Recognition of Triplophysa Cystatin-B by a Nanobody

A protein surface that mixes hydrophobic and polar groups poses a double problem: a partner must cover the greasy side chains closely while compensating any polar group that it strips of water. This site on Triplophysa cystatin-B is such a surface, with aliphatic and aromatic residues on strands, polar and acidic residues in a helix, and loops of mixed character.

The target sequence is: MSRPVGGYGEEIDLHSEIQGICEKVKPNVEKKADQKFHTFIPLSFIQQIVAGTNYIIKVYVGHAGADECIHVKVFQALSGNGGKLAVHGHQYPKTKADIITTF

The starting nanobody (VHH) is: QVQLQESGGGLVQAGGSLRLSCAASGGTFSDYTMGWFRQAPGKEREFVAASNELVDRTYYADSVRGRFTISRDNAKNTVYLEMNSLKPEDTAVYYCAAQDVYKSRLFEADGYEFWGQGTQVTVSS

Here is the predicted structure of the unmutated complex.
Amino acid sequence: MSRPVGGYGEEIDLHSEIQGICEKVKPNVEKKADQKFHTFIPLSFIQQIVAGTNYIIKVYVGHAGADECIHVKVFQALSGNGGKLAVHGHQYPKTKADIITTF
Amino acid sequence: QVQLQESGGGLVQAGGSLRLSCAASGGTFSDYTMGWFRQAPGKEREFVAASNELVDRTYYADSVRGRFTISRDNAKNTVYLEMNSLKPEDTAVYYCAAQDVYKSRLFEADGYEFWGQGTQVTVSS
């Protein structure tokens, strides 16, 4: 029973909107992490409402069944500003069991 | 190449329960995310539930969360959908589907490569 901190909510299971965000940001995440991820399966996320939304998303990236994740911070601007996505950071490597912490 | 066959559909009263089965053959069952979709007349197929054992996750559409349960029996190469508290709006043809367990497009029918023929579920009031 662990909780994120830093004004974020509890961990939420994946839904289709977050799947879509991850599809859009994958190339930028790969550039910033200097990695090519042949597997990129989002699992869960936490969110913080600001002027827009900060997401920290747990993404499975293991190959050959490896227990390997990356946590990705994505800012989504308000819809009035076009809802643009920006990758603000990452923590890698992580495991499936690692809780999402703020950064 | 996996082949999928649904069973267990039928007529049930509102508030009732039903369990669907989907038997998989012709492939390695553990290589697939297994999903359930449904299609009411005149509507597109919509996501119901999925199970991906690579990442140890199950997923549900909001409309069925808390009422439906997806499960797998790997010894029988079978995925199940246990449907409780059924409502008339659950009336549809239910389809079993499979995609490579490493694919991430879970909530859309076009992410799934293999499909069963469907089983009719009718919920009367």

Residues are numbered sequentially along each chain, without an antibody numbering scheme. Every structure and outcome here comes from prediction, and none has been measured. Each round applies one or more edits to the incumbent, the best nanobody so far, and is judged against it.

Round 1. E108R, in CDR3, is predicted to be harmful. The glutamate hydrogen-bonds to Q19 on the target helix, whereas arginine only grazes that residue. Replacing a hydrogen-bond acceptor with a longer donor probably spoils the match to the amide.

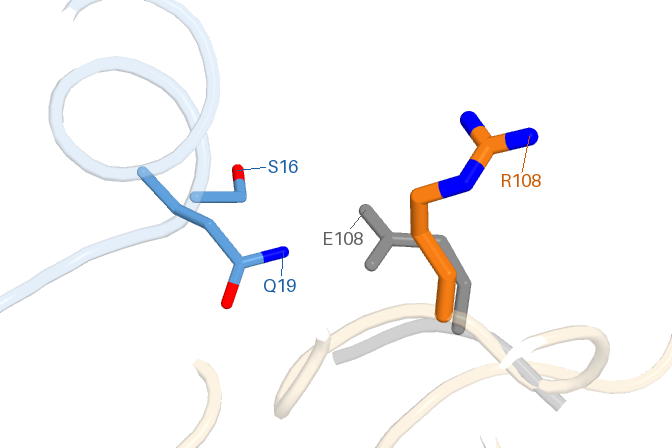
E108R is shown near target S16 and Q19, with the old side chain gray, the new one orange and target residues blue. Only one of the repeated predictions is pictured each time, with dashes for its possible hydrogen bonds; the discussion ignores those that don't recur across predictions.

Round 2. E108K scores below the incumbent. Lysine gives up the hydrogen bond to target Q19 and finds no lasting partner. Both cations thus suggest that this position is better served by an acceptor, and E108 stays.

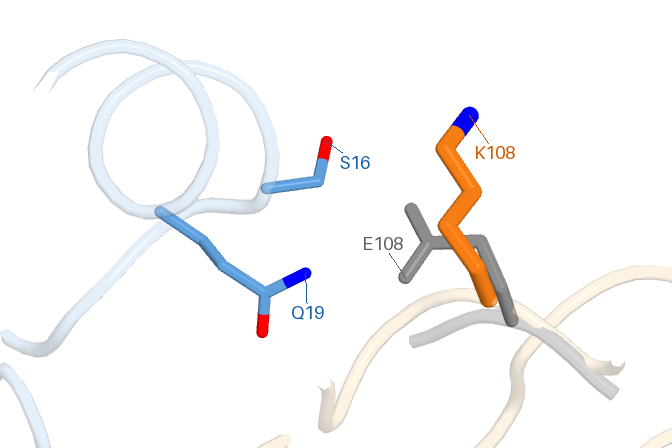
E108K is shown with target S16 and Q19.

Round 3. L54M, in CDR2, is predicted to be harmless, scoring about level with the incumbent. Like leucine, methionine rests against target Y60 and makes a backbone hydrogen bond to target K96, so a flexible hydrophobe of similar size seems an adequate substitute. Binder Y102 gains a hydrogen bond to the backbone of target A64, but with no overall advantage, leucine is retained.

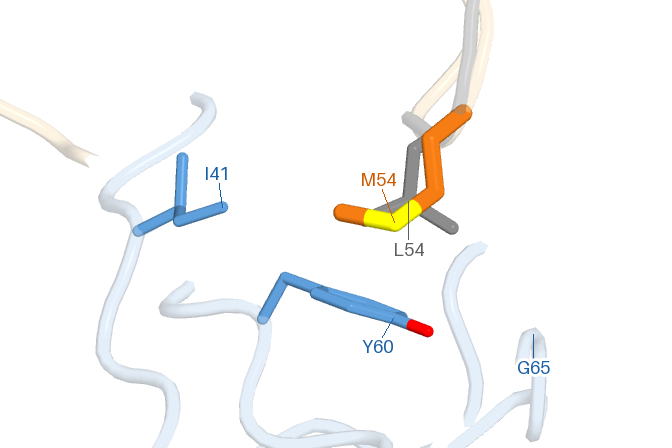
L54M is shown with target I41, Y60 and G65.

Round 4. V55W, in CDR2, scores far below the incumbent. Valine nestles against the target strand residues L43 and Y60; with tryptophan, the nanobody cannot be placed reliably. The indole is presumably too bulky for this spot, despite being hydrophobic.

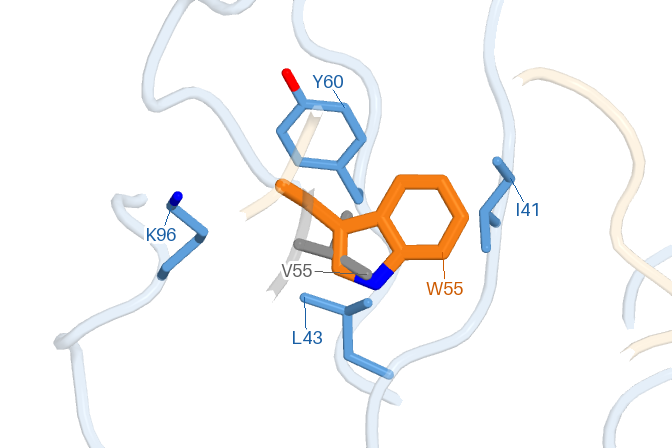
V55W is shown with target I41, L43, Y60 and K96.

Round 5. L54P is predicted to be very harmful. Leucine's contacts with target Y60 and K96 give way to an uncertain complex. Proline restricts the backbone and lacks an amide hydrogen, either of which could disturb this part of CDR2.

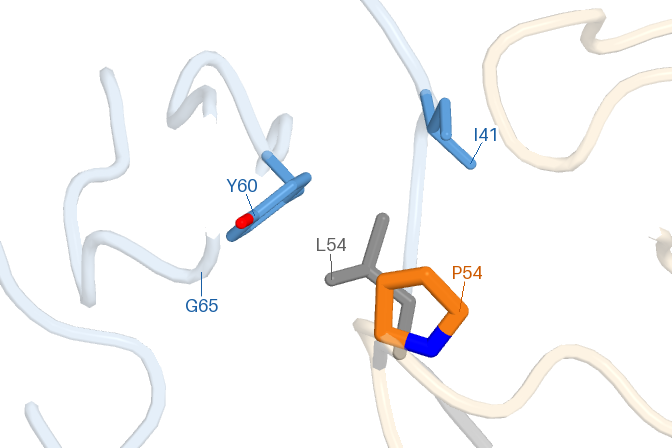
L54P is shown with target I41, Y60 and G65.

Round 6. N52L, L54D, Y102E and R105H together underperform severely in silico. In the incumbent, N52 only brushes target I41, but L54 covers target Y60, Y102 lies on target T39 and hydrogen-bonds to the G65 backbone, and R105 forms a salt bridge with target E23. No dependable arrangement emerges after the edits, and the damage cannot be assigned to any one of them.

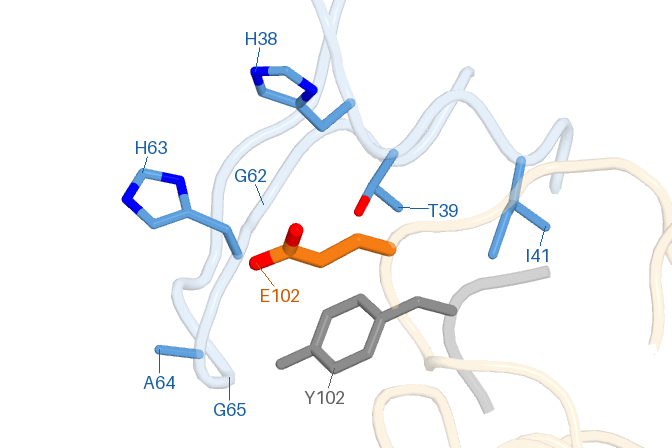
Y102E is shown with nearby target residues, including H38, T39 and G65.

Round 7. F107K, in CDR3, scores far below the incumbent. The phenyl ring lies across target L14, H15, S16 and Q19, where a loop leads into the helix. The lysine variant has no trustworthy binding geometry, plausibly because a thin, charged chain cannot replace that broad nonpolar face.

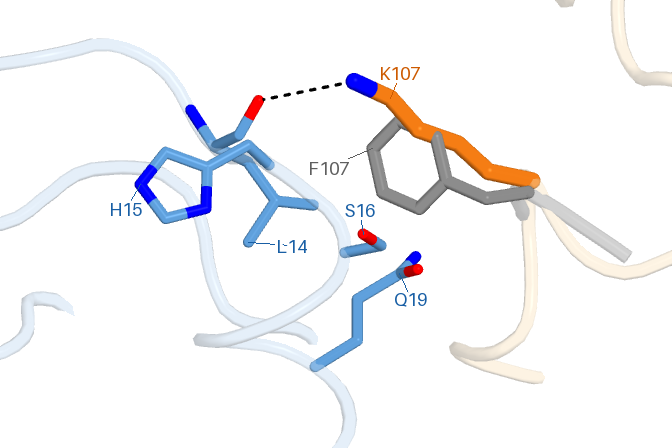
F107K is shown with target L14, H15, S16 and Q19.

Round 8. F107R is predicted to be very harmful. The ring's packing on target L14, H15, S16 and Q19 again gives way to an unresolved complex. Arginine has a planar tip, so flatness alone appears insufficient when it comes with a strongly hydrated charge.

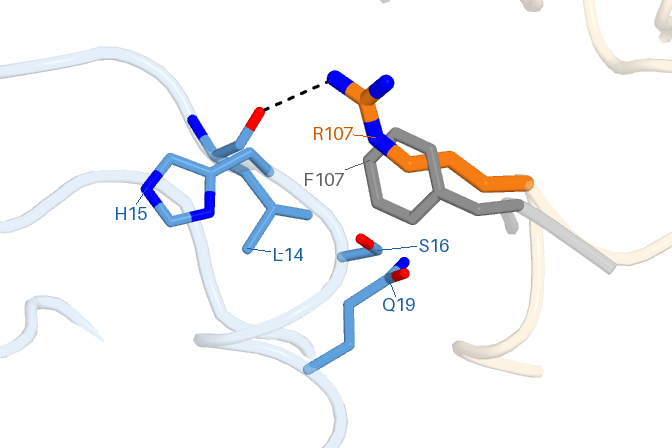
F107R is shown with target L14, H15, S16 and Q19.

Round 9. L54S underperforms in silico. Serine loses the packing on target Y60, and the backbone hydrogen bond to target K96 dwindles to a glancing contact. Set beside methionine, it suggests that the position needs enough nonpolar reach to meet the tyrosine ring.

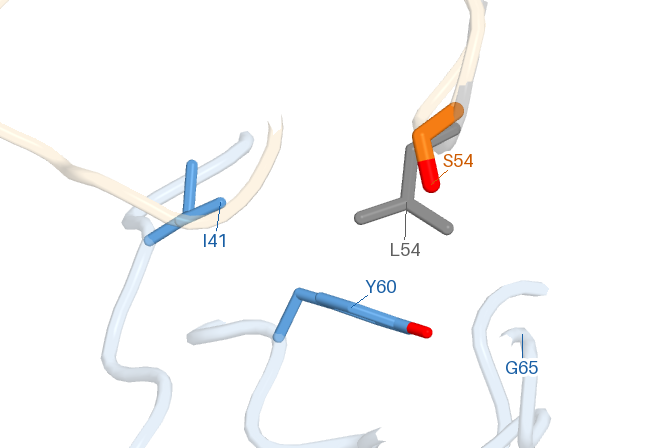
L54S is shown with target I41, Y60 and G65.

Round 10. Y59L, in CDR2, outperforms the incumbent in silico and is carried forward. Leucine touches target L14, as tyrosine does. Elsewhere, binder V55 gains packing on target I41 and binder R57 forms a salt bridge with target D13, although binder E108 now lies near the like charge of target E23. The smaller side chain may let CDR2 settle more closely.

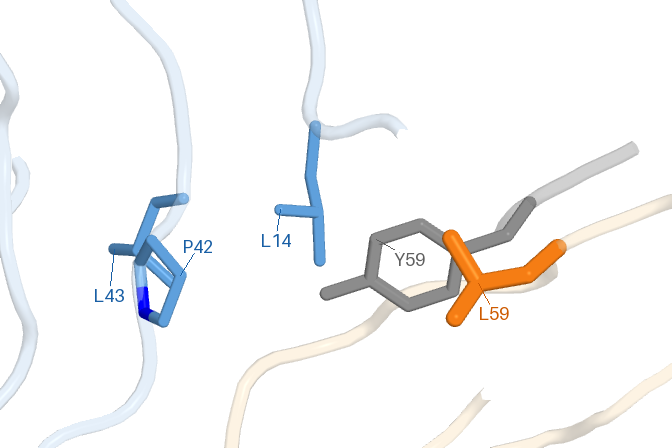
Y59L is shown with target L14, P42 and L43.

Round 11. L54I, V55P, Y102K and F107R jointly score far below the incumbent. They alter the residues that cover target I41, L43, Y60, T39 and the start of the helix, and no reliable complex remains. F107R, already very harmful alone, could suffice to explain this, though the others may contribute.

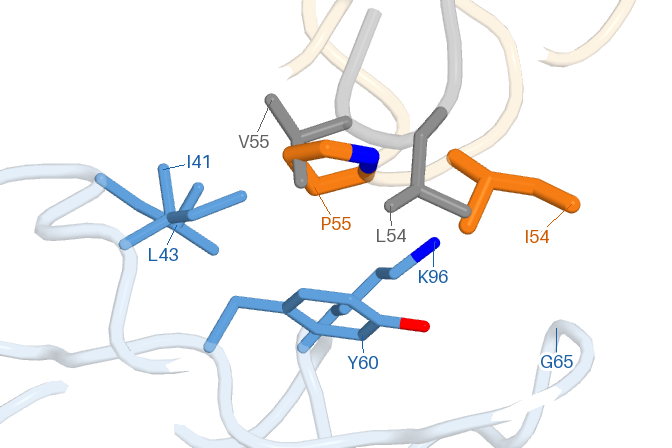
V55P and L54I are shown with target I41, L43, Y60, G65 and K96.

Round 12. E113D, in CDR3, makes essentially no difference in silico. Neither acid contacts the target persistently, so shortening the side chain while keeping its charge plausibly matters little. Binder V55 loses its packing on target I41 without evident cost, and the edit is not adopted.

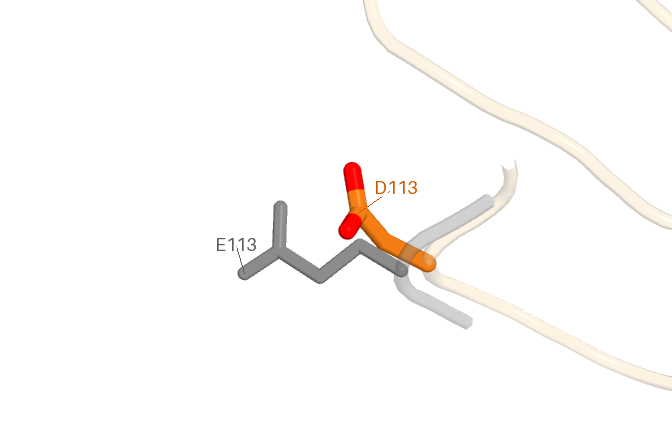
E113D is shown with no target residue close enough to be drawn.

Round 13. R57K, Y102I, R105I and F107E are predicted to be very harmful as a set. They replace the arginines that pair with target D13 and E23, along with the rings that lie on target T39 and around Q19. The variant's placement is uncertain, and although an acid at binder position 107 is suspect, the individual effects cannot be separated.

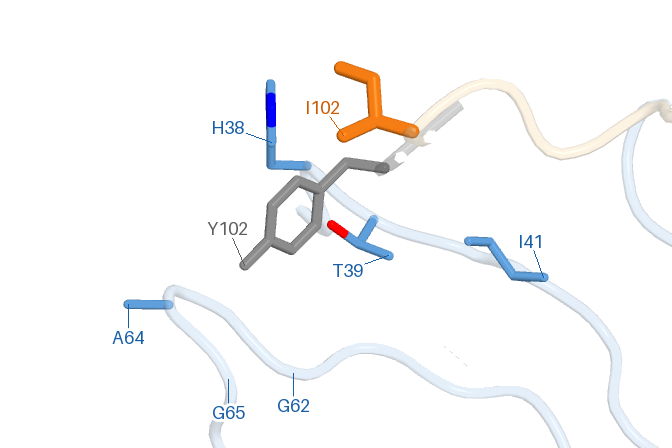
Y102I is shown with nearby target residues, including T39, A64 and G65.

Round 14. L106F, in CDR3, is predicted to be helpful and joins Y59L in the incumbent. Phenylalanine keeps the backbone hydrogen bond to target Q19 and adds packing on target L14 and I41. Binder S104 gains a hydrogen bond to the target F40 backbone, while binder L54 and R57 lose their respective links to target K96 and D13. The added hydrophobic coverage seems to outweigh those polar losses.

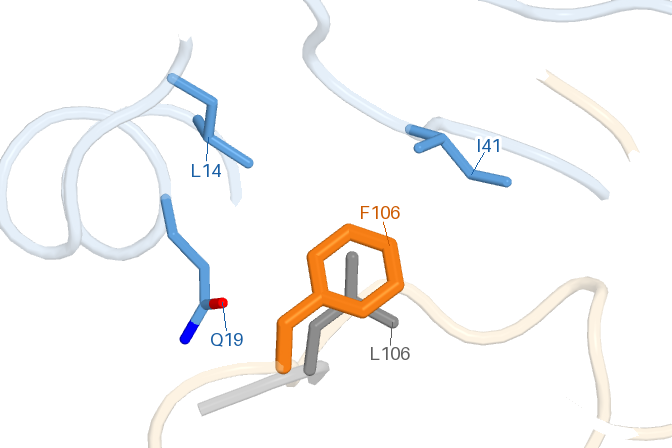
L106F is shown with target L14, Q19 and I41.

Round 15. V55P scores below the incumbent. Valine touches target I41, L43 and Y60, but proline keeps only L43. Binder R57 gains hydrogen bonds to the backbone of target P42 and L43, which apparently do not repay the lost packing.

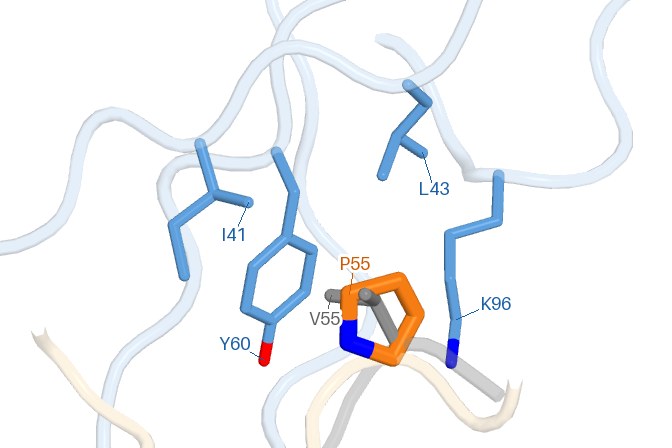
V55P is shown with target I41, L43, Y60 and K96.

Round 16. V55N underperforms by a wide margin in silico. Asparagine touches target L43 and hydrogen-bonds to its backbone, but leaves target I41 and Y60. Binder L54 and R57 recover their links to target K96 and D13, while binder S104 loses its bond to target F40. A polar amide is probably a poor cover for this hydrophobic patch.

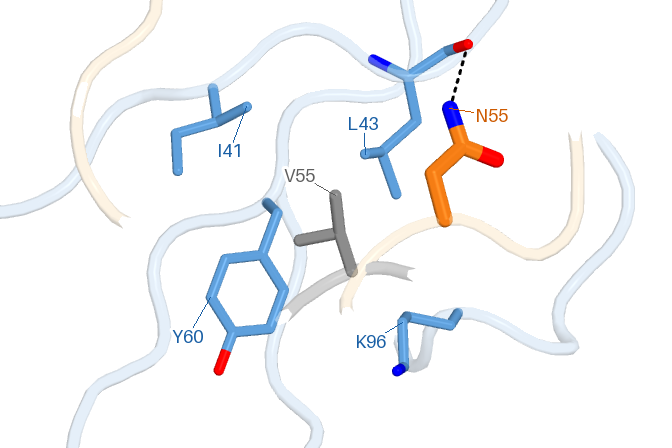
V55N is shown with target I41, L43, Y60 and K96.

Round 17. L54W is predicted to be harmful. Tryptophan leaves target Y60 for T39, H63 and A64, and restores the backbone hydrogen bond to target K96. Binder R57 and Y102 also gain packing, on target L43 and H38 respectively. These additions seem to be worth less than a medium-sized hydrophobe seated on target Y60.

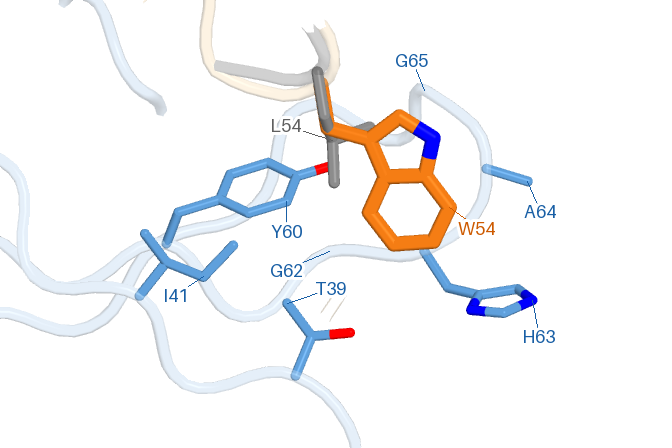
L54W is shown with nearby target residues, including T39, Y60, H63 and A64.

Round 18. D100S, Y102H, S104A and E113D, all in CDR3, together score above the incumbent and are adopted. H102 hydrogen-bonds to target T39 in place of tyrosine's packing, and A104 stays against target I41 while giving up serine's bond to the F40 backbone. Binder positions 100 and 113 have no stable target contact before or after, and binder R57 gains packing on target L43. The contacts do not clearly explain the gain, and no single edit can be credited.

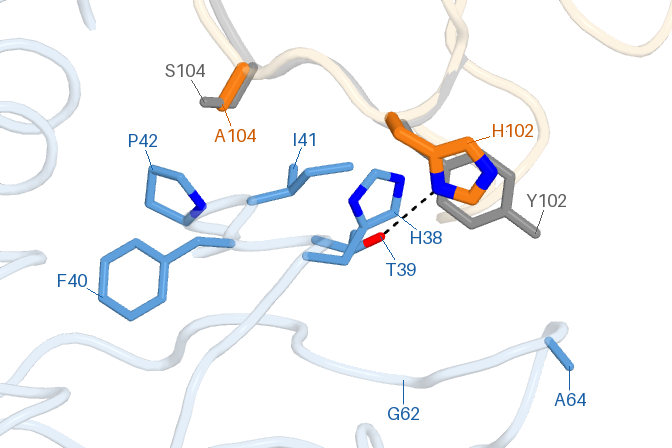
S104A and Y102H are shown with nearby target residues, including T39, F40 and I41.

The best design overall carries Y59L, D100S, Y102H, S104A, L106F and E113D. It scores far above the starting nanobody, and its interface is predicted with confidence.

Its sequence is: QVQLQESGGGLVQAGGSLRLSCAASGGTFSDYTMGWFRQAPGKEREFVAASNELVDRTLYADSVRGRFTISRDNAKNTVYLEMNSLKPEDTAVYYCAAQSVHKARFFEADGYDFWGQGTQVTVSS

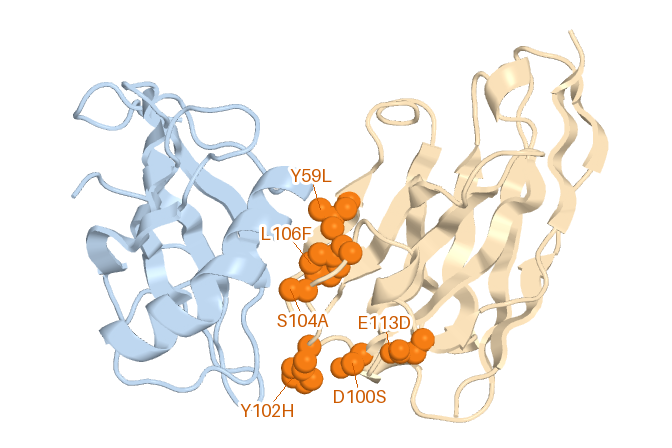
The final complex is shown with the target pale blue, the binder pale orange and the side chains that differ from the start as orange spheres.

For this target, the predictions favor well-fitted hydrophobic side chains supported by polar contacts. In CDR2, they favor a compact valine at 55 against target I41, L43 and Y60, leucine or methionine at 54 against target Y60, and leucine over tyrosine at 59 against target L14. In CDR3, they favor phenylalanine at 106, spanning target L14 and I41, and at 107, covering the start of the helix.

Among the polar contacts, glutamate at binder position 108 is preferred to a cation beside target Q19, even though target E23 lies nearby in later designs. Binder R105 pairs with that acid, H102 bonds to target T39 and A104 rests on target I41, but none of these positions is tested alone.

The predictions disfavor positive charge at binder positions 107 and 108, and proline, tryptophan or a small polar residue at 54 and 55. At those CDR2 positions, new hydrogen bonds do not appear to make up for lost packing on the target's strands.